# Antibody Fv variants against a Sphingomonadaceae DUF2442 protein

Target, a DUF2442 domain-containing protein from Sphingomonadaceae: MIKLSHCKPVGDLRLSLSFSDGTTGIWDAADLLGSKDTPLTIPLRDPEAFARAFIDNGALAWPNGLELAPWTLHAEMKSAGLLKGQAA

Starting Fv, with heavy (HC) and light (LC) chains each numbered sequentially: VH: EVQLVESGGGLVKPGGSLRLSCAASGFDVEYVYMHWVRQTPEKRLEWVATISGRDGDTYFPDSVKGRFTISRDNAKNSLYLQMNSLRAEDTAVYYCARDAHPLYRQPFLVPDVWGQGTTVTVSS VL: DIVMTQTPLSLSVTPGQPASISCKSSQRLPPKLGIILLNWYLQKPGQSPQLLIYYASYRDSGVPDRFSGSGSGTDFTLKISRVEAEDVGVYYCMQSANLPLTFGGGTKVEIK

This is the structural model for those sequences.
């Protein structure tokens, strides 16, 4: 099962993500955070709040309680050609 | 341009079986919650099945549990409902529906895009 | 199972007048991370249901601002500030707080 091993803010609404299969990439959250208004996504449209992302048990998480599935992030980034490195 | 197109409805006798299909475009069915909801002749909406996008866990109300199964074929980007041991009360228009957001880990379910429906009639 | 009860069963409204639809749940729908799992749908004649309001009070994309949702606990309301001809159809509330997912019985809105 794919998990996140590392995340790092890289400005605006973007994170550098590293996955358990050895792949890495830059994920831009602007579309996700702008797609539907919710109590979980609206506060994260502020880059300072967004930058507080962390890894909780392999998932991408924020202090406000939003959690994103790592396998979905991986699959979407892979299909968009955004992942670098070789899957183990 | 998210679209869902159901097919496979028809007339079937009680005790029979039918398989409904839902062809999806504009998103990948693999990573989202997908639903089947039916509308009875009395215009009541009844939830029928859900499949999770994460582990493929399936959920059913007691009225269809053990008789219906939900599955997907990721290569064809399609959702299926296998209906067995059909009864007259299963007569309905069957809709497939996508859940609102594929990336969320929390199951805060909102069926947001619905297909046009396919009609199932169970009659002697 | 959470039973969702809608009132009225039907409404006949003069164009330009307000309409209000009530949905009551048999159990509380408590907020989860600020999210109340109560949705509203409109089914126009001959069409499939379409999402109007999600999480009790958020309008879906493309839904006119004359539609608003409110409520908490067991009592929820959909309001249409000025009914237009295109608003005709059956409105359903739906809860996703507990399995099984359950819908209200519907409220038919028509123009008189």
């Amino acid at each position: 099962m794919i998990k996140l091993s590392h995340c790092k803010p890289v400005g605006d609404l973007r994170l550098s993500l590293s996955f358990s299969d050895g792949t890495t990439g830059i994920w831009d959250a602007a579309d996700l955070l702008g797609s539907k208004d919710t109590p979980l996504t609206i506060p994260l449209r502020d880059p300072e709040a967004f930058a507080r992302a962390f890894i909780d048990n392999g998932a991408l998480a924020w202090p406000n309680g939003l959690e994103l599935a790592p396998w979905t992030l991986h699959a979407e980034m892979k299909s968009a050609g955004l992942l670098k490195g070789q899957a183990a | 341009e998210v679209q869902l197109v159901e097919s496979g409805g028809g007339l079937v006798k009680p005790g029979g079986s039918l398989r409904l299909s839902c062809a999806a475009s504009g998103f990948d069915v693999e990573y989202v919650y997908m639903h089947w909801v039916r509308q009875t002749p009395e215009k009541r909406l009844e939830w029928v099945a859900t499949i999770s996008g994460r582990d493929g866990d399936t959920y059913f109300p007691d009225s269809v549990k053990g008789r219906f199964t939900i599955s997907r074929d990721n290569a064809k980007n399609s959702l299926y409902l296998q209906m067995n041991s059909l009864r007259a009360e299963d007569t309905a228009v069957y809709y497939c529906a996508r859940d609102a957001h594929p990336l969320y880990r929390q199951p805060f379910l909102v069926p947001d895009v619905w297909g046009q429906g396919t009609t199932v009639t169970v009659s002697s | 199972d959470i039973v969702m009860t809608q009132t009225p069963l039907s409404l006949s409204v003069t164009p330009g007048q307000p309409a209000s639809i009530s949905c009551k749940s048999s159990q509380r729908l408590p907020p989860k991370l600020g999210i109340i799992l109560l949705n509203w749908y409109l089914q126009k004649p001959g069409q499939s249901p379409q999402l109007l309001i999600y999480y009790a009070s958020y309008r879906d994309s493309g839904v006119p601002d004359r539609f608003s949702g409110s409520g908490s606990g067991t009592d929820f309301t959909l309001k249409i500030s000025r009914v237009e001809a295109e608003d005709v159809g059956v409105y359903y509330c739906m809860q996703s707080a507990n399995l099984p997912l359950t819908f209200g019985g519907g409220t038919k809105v028509e123009i008189k």

All structures and binding effects described here were predicted by computation, and none was measured.

## CDR-H3 and the neighboring light chain

After HC D112N and LC D60F, predicted affinity was far lower than that of the starting design, which remained the baseline. LC D60 in CDR-L2 had formed a salt bridge with target K36, and HC D112 in CDR-H3 had grazed the same lysine. The variant could not be placed reliably on the target. Removing both negative charges near K36 was a plausible cause, although their effects were not separated.

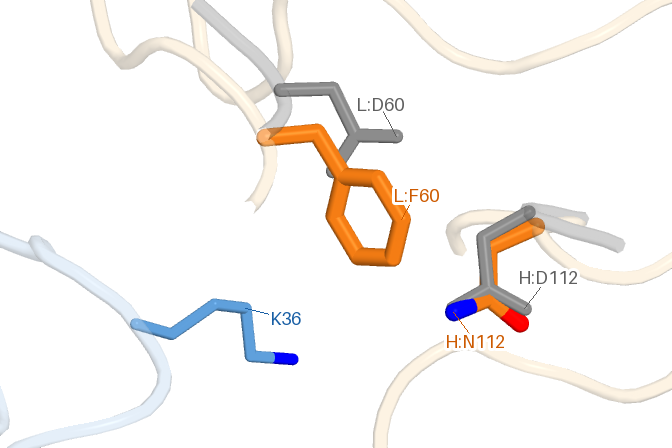
LC D60F and HC D112N beside target K36, with old side chains in gray, new ones in orange and the target in blue. Throughout, dashed lines are the polar contacts of just the one model drawn; the text goes by what most predictions agree on, which may be fewer bonds.

The HC L103I variant was predicted to bind about as tightly as the baseline and was not retained. Isoleucine preserved this CDR-H3 residue's backbone hydrogen bond with target A69 and its packing against L32 and T72, while exchanging E76 for L68. The site appeared to accept either branched hydrophobic side chain.

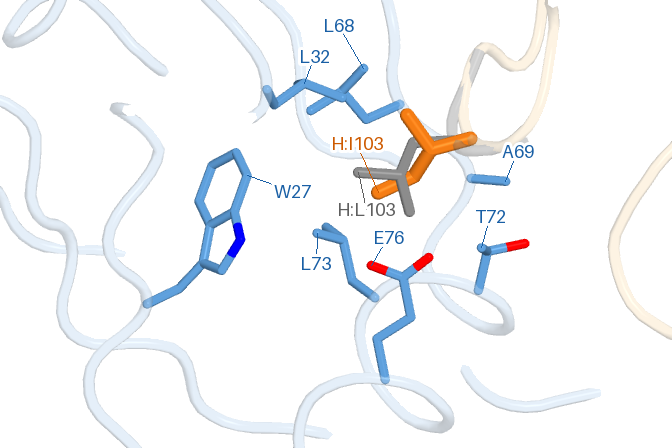
HC L103I among target L32, L68, A69, T72 and E76.

In silico, HC Y104F/R105K raised affinity, and this variant became the baseline. Like the tyrosine, HC F104 lay against target T41, L66 and L68, a largely nonpolar patch that may have had little use for a hydroxyl. HC K105 kept the contacts with target A59 and E67, including the backbone hydrogen bond to E67, but lost arginine's salt bridge to that residue. Elsewhere, HC Y31 gained contact with target W71. Neither mutation could be credited alone.

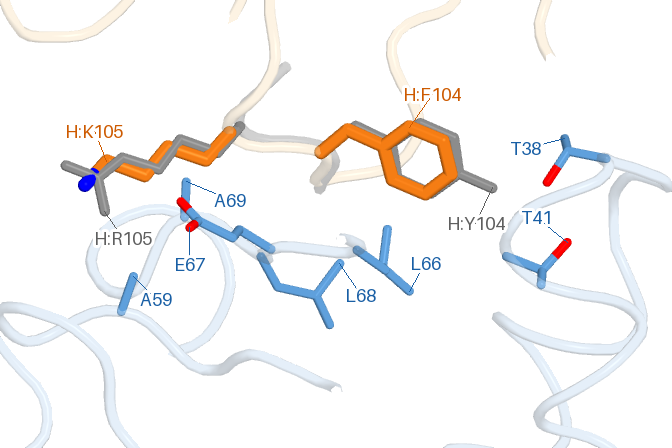
HC Y104F/R105K with target T41, A59, L66, E67 and L68.

For HC D112E, the computed call was an improvement, and the mutation was carried forward. The aspartate had made no steady contact in the baseline, whereas glutamate formed a salt bridge with target K36. Its extra methylene probably brought the carboxylate within reach. HC K105 also shifted its packing from target A59 to L68.

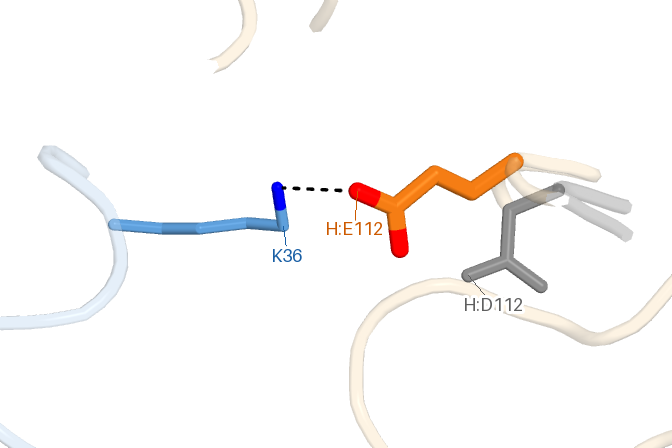
HC D112E beside target K36.

LC Y54N gave what was likely a poorer binder in the model and was set aside. This framework tyrosine had rested against target K36 and D37 and hydrogen-bonded to the D37 backbone. Asparagine only brushed D37, apparently too short to serve either role. Nearby contacts rearranged, including a new backbone hydrogen bond from HC A100 to target K36, without making up the loss.

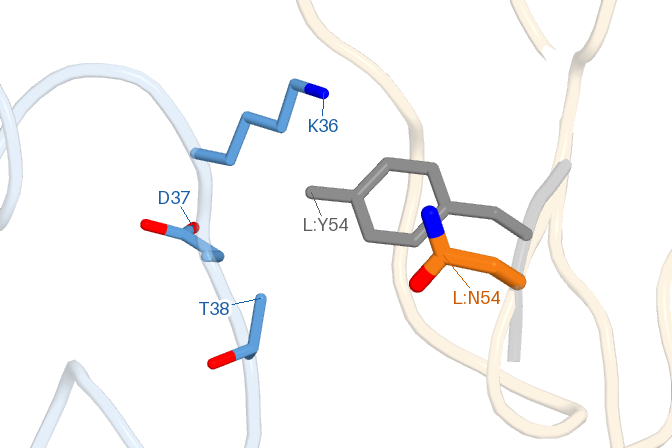
LC Y54N with target K36, D37 and T38.

After HC F108Y in CDR-H3, modelled affinity was lower, so phenylalanine stayed. Both rings packed against target L40, and the contacts did not explain the difference. One possibility was the cost of placing a polar hydroxyl in nonpolar surroundings.

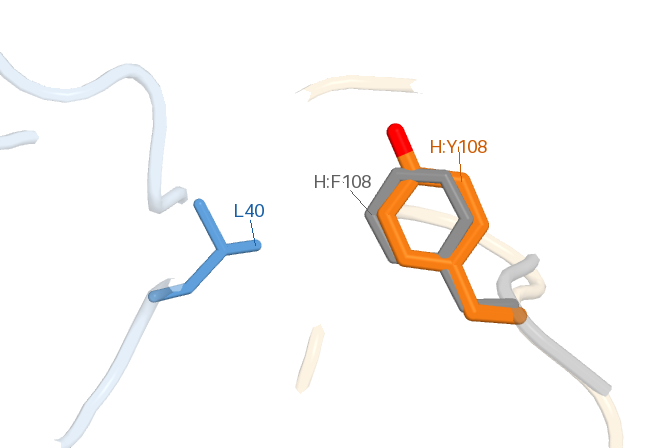
HC F108Y beside target L40.

## CDR-H2 and CDR-H3

The HC R54G/H101F/Q106N variant was predicted to bind far more tightly and became the baseline. In CDR-H2, glycine gave up arginine's packing against target W71, leaving only glancing contact with M1 and W71. In CDR-H3, HC F101 kept histidine's contact with target K36 and added T38. HC N106 preserved the hydrogen bonds to the backbone of target G65 and E67 while extending its packing to L66, and HC K105 reached target W71. A less polar ring and a shorter amide may have seated the loop more closely, but no single mutation was isolated.

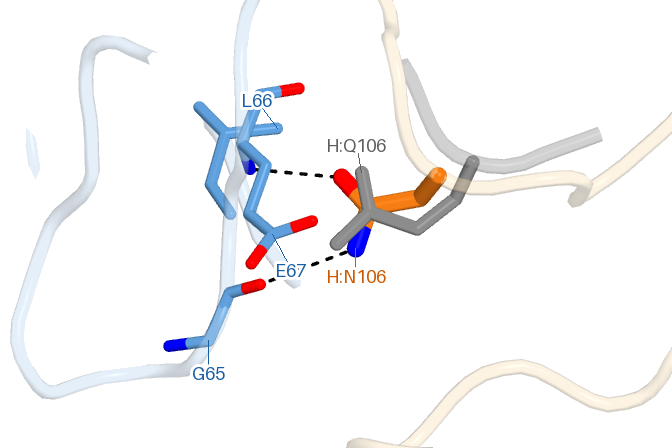
HC Q106N alongside target G65, L66 and E67.

In silico, HC D55G left affinity about the same and was not adopted. The CDR-H2 aspartate had packed against target M1, which glycine scarcely reached. This contact with the target's N terminus therefore seemed to contribute little.

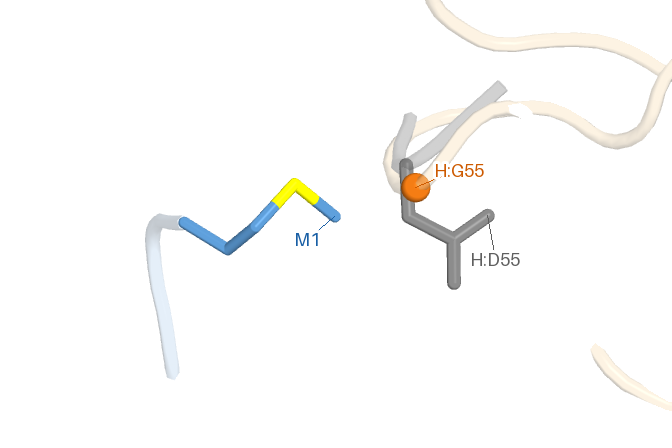
HC D55G beside target M1.

For HC D55E with LC S61T, the prediction was no appreciable difference, and the baseline stood. Glutamate kept the charge but loosened the contact with target M1. In CDR-L2, serine and threonine both merely skirted target K36, consistent with two peripheral positions.

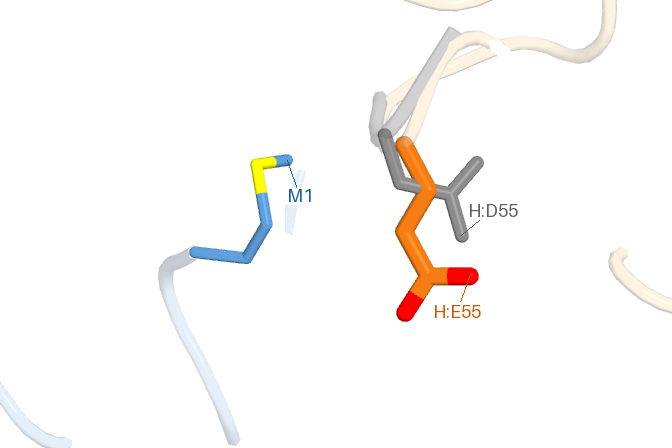
HC D55E beside target M1.

## CDR-L1 and the heavy-chain loops

With LC L33I, the binder was modelled as on par with the baseline, and leucine was retained. Either isomer at this CDR-L1 position lay against target L40 and G65, suggesting that the location of the side-chain branch mattered little.

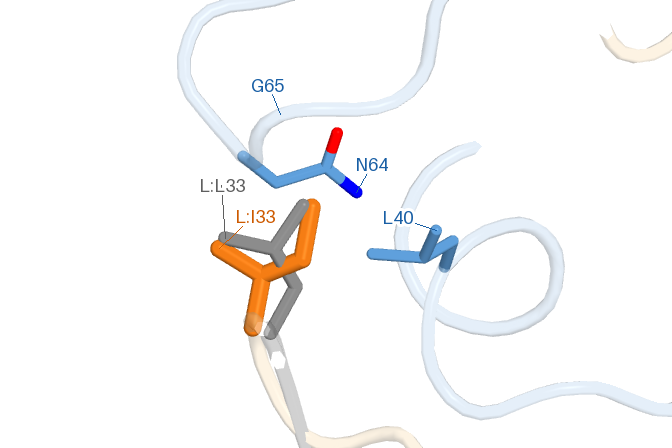
LC L33I with target L40, N64 and G65.

After HC K105W and LC L33K/Y58V, predicted affinity was far lower, and the variant was dropped. HC W105 kept the backbone hydrogen bond with target E67 and most of lysine's packing but lost A59. LC K33 traded packing against target L40 and G65 for a hydrogen bond to the G65 backbone. In CDR-L2, LC V58 reached only target D37, where tyrosine had also covered T38 and P39. HC F104 also lost target T41, and HC N106 lost its L66 contact and G65 hydrogen bond. The penalty probably reflected poorer packing at several sites.

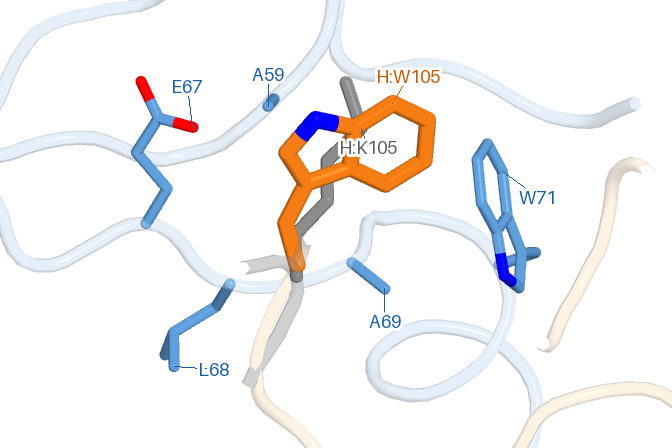
HC K105W with target A59, E67, L68, A69 and W71.

The HC K105M variant was expected to bind less tightly than the baseline and was not kept. Methionine reproduced lysine's contacts with target A59, E67, L68, A69 and W71, including the backbone hydrogen bond. However, HC L103 lost packing against target E76, as did HC N106 against target L66 and E67. A positive charge near E67 may have helped position the loop even without a salt bridge.

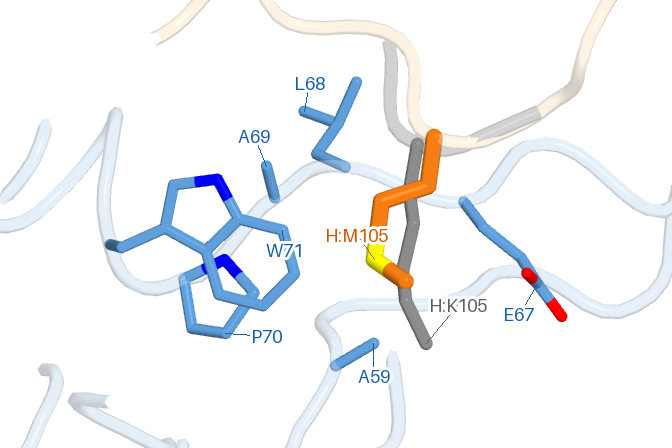
HC K105M among target A59, E67, L68, A69 and W71.

In silico, HC G53P/G54R with LC P31E lowered affinity, leaving the baseline unchanged. The restored HC R54 again lay against target W71, which HC P53, like the glycine before it, hardly touched. LC position 31 made no lasting target contact as either residue. HC Y31 lost a backbone hydrogen bond to target T72. Replacing two flexible glycines may have strained CDR-H2, although an effect of removing the CDR-L1 proline could not be excluded.

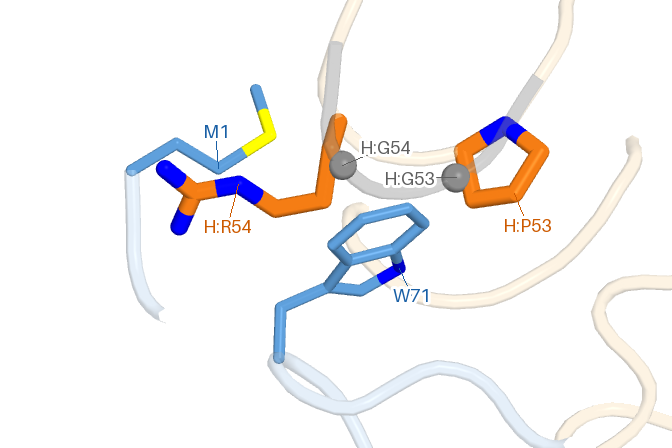
HC G53P/G54R near target M1 and W71.

## The central residues of CDR-H3

For HC F101R, the computed call was far weaker binding, and phenylalanine was kept. Arginine still met target K36 but no longer T38, while HC N106 lost packing against target L66 and LC Y54 against target D37. A positive charge beside K36 probably caused repulsion, in keeping with the predicted benefit of the acidic HC E112 at that lysine.

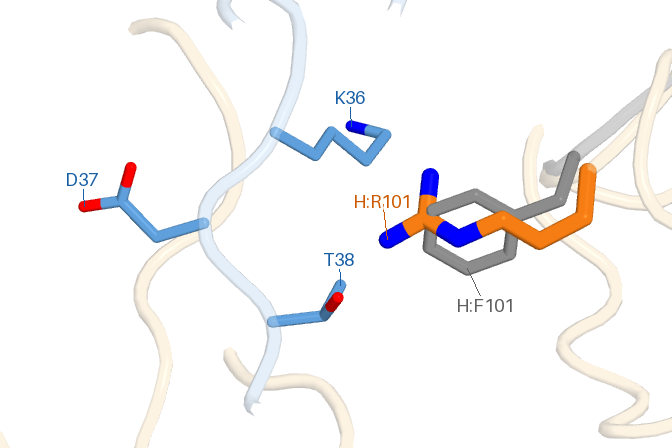
HC F101R with target K36, D37 and T38.

HC L103K with LC I35Y gave what was predicted to be a far poorer binder and was discarded. HC K103 kept the backbone hydrogen bond with target A69 and gained a salt bridge with E76, but lost L73. LC Y35 in CDR-L1 added target T38 to the existing P39 and L40 contacts, and HC N106 lost target L66. The cost of burying a charge beside target L32, or of fitting a bulkier ring into CDR-L1, may have outweighed the new interactions.

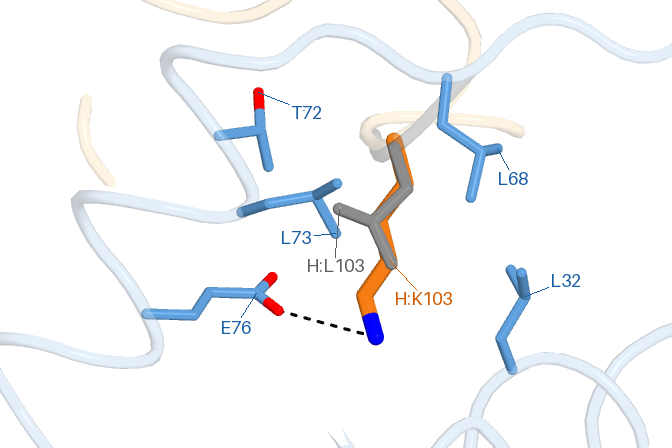
HC L103K among target L32, L68, T72, L73 and E76.

After HC F104L/N106Q, modelled affinity was lower, and neither mutation was retained. Phenylalanine had packed against target T41, L66 and L68, whereas leucine only skimmed the stretch from L66 to A69. HC Q106 kept its hydrogen bonds to the target backbone but lost L66, and HC K105 lost target W71. The smaller leucine may have underfilled its site, though the longer amide could also have contributed.

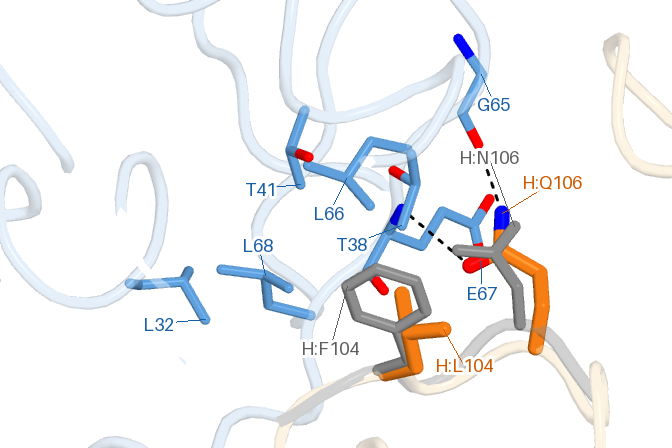
HC F104L/N106Q with target T41, G65, L66, E67 and L68.

## The whole interface

The best design carried HC R54G/H101F/Y104F/R105K/Q106N/D112E with an unchanged LC. It was predicted to bind far better than the starting Fv, and its interface was modelled with confidence.

Final sequence: VH: EVQLVESGGGLVKPGGSLRLSCAASGFDVEYVYMHWVRQTPEKRLEWVATISGGDGDTYFPDSVKGRFTISRDNAKNSLYLQMNSLRAEDTAVYYCARDAFPLFKNPFLVPEVWGQGTTVTVSS VL: DIVMTQTPLSLSVTPGQPASISCKSSQRLPPKLGIILLNWYLQKPGQSPQLLIYYASYRDSGVPDRFSGSGSGTDFTLKISRVEAEDVGVYYCMQSANLPLTFGGGTKVEIK

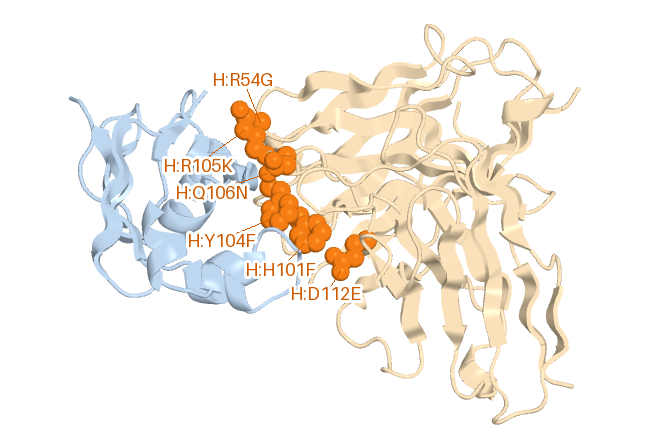
The final complex, with the target in pale blue, the binder in pale orange and side chains that differ from the start as orange spheres.

The predictions favored an interface built around CDR-H3. Its nonpolar side chains were leucine or isoleucine at HC 103 against target L32 and T72, and phenylalanine at HC 101, 104 and 108 against target K36 and T38, L66 and L68, and L40, respectively. Lysine at HC 105 and asparagine at HC 106 suited the target strand from G65 to L68, where hydrogen bonds to the backbone held the loop. The gains involving HC F101, F104, K105 and N106, like that involving HC G54, came only in combinations.

Around target K36, the predictions favored acidic partners, with glutamate at HC 112 and aspartate at LC 60. Tyrosines at LC 54 and 58 covered the target loop from K36 to P39, with the clearest support for LC Y54, while aliphatic residues at LC 33 and 35 met target L40. HC 55 tolerated change.

The predictions disfavored a positive charge at HC 101, a hydroxyl at HC 108, methionine at HC 105 and asparagine at LC 54. Combined mutations also argued against removing the acids near target K36, placing a charge at HC 103, shrinking the aromatic residues at HC 104 or LC 58, and replacing the glycines at HC 53 and 54.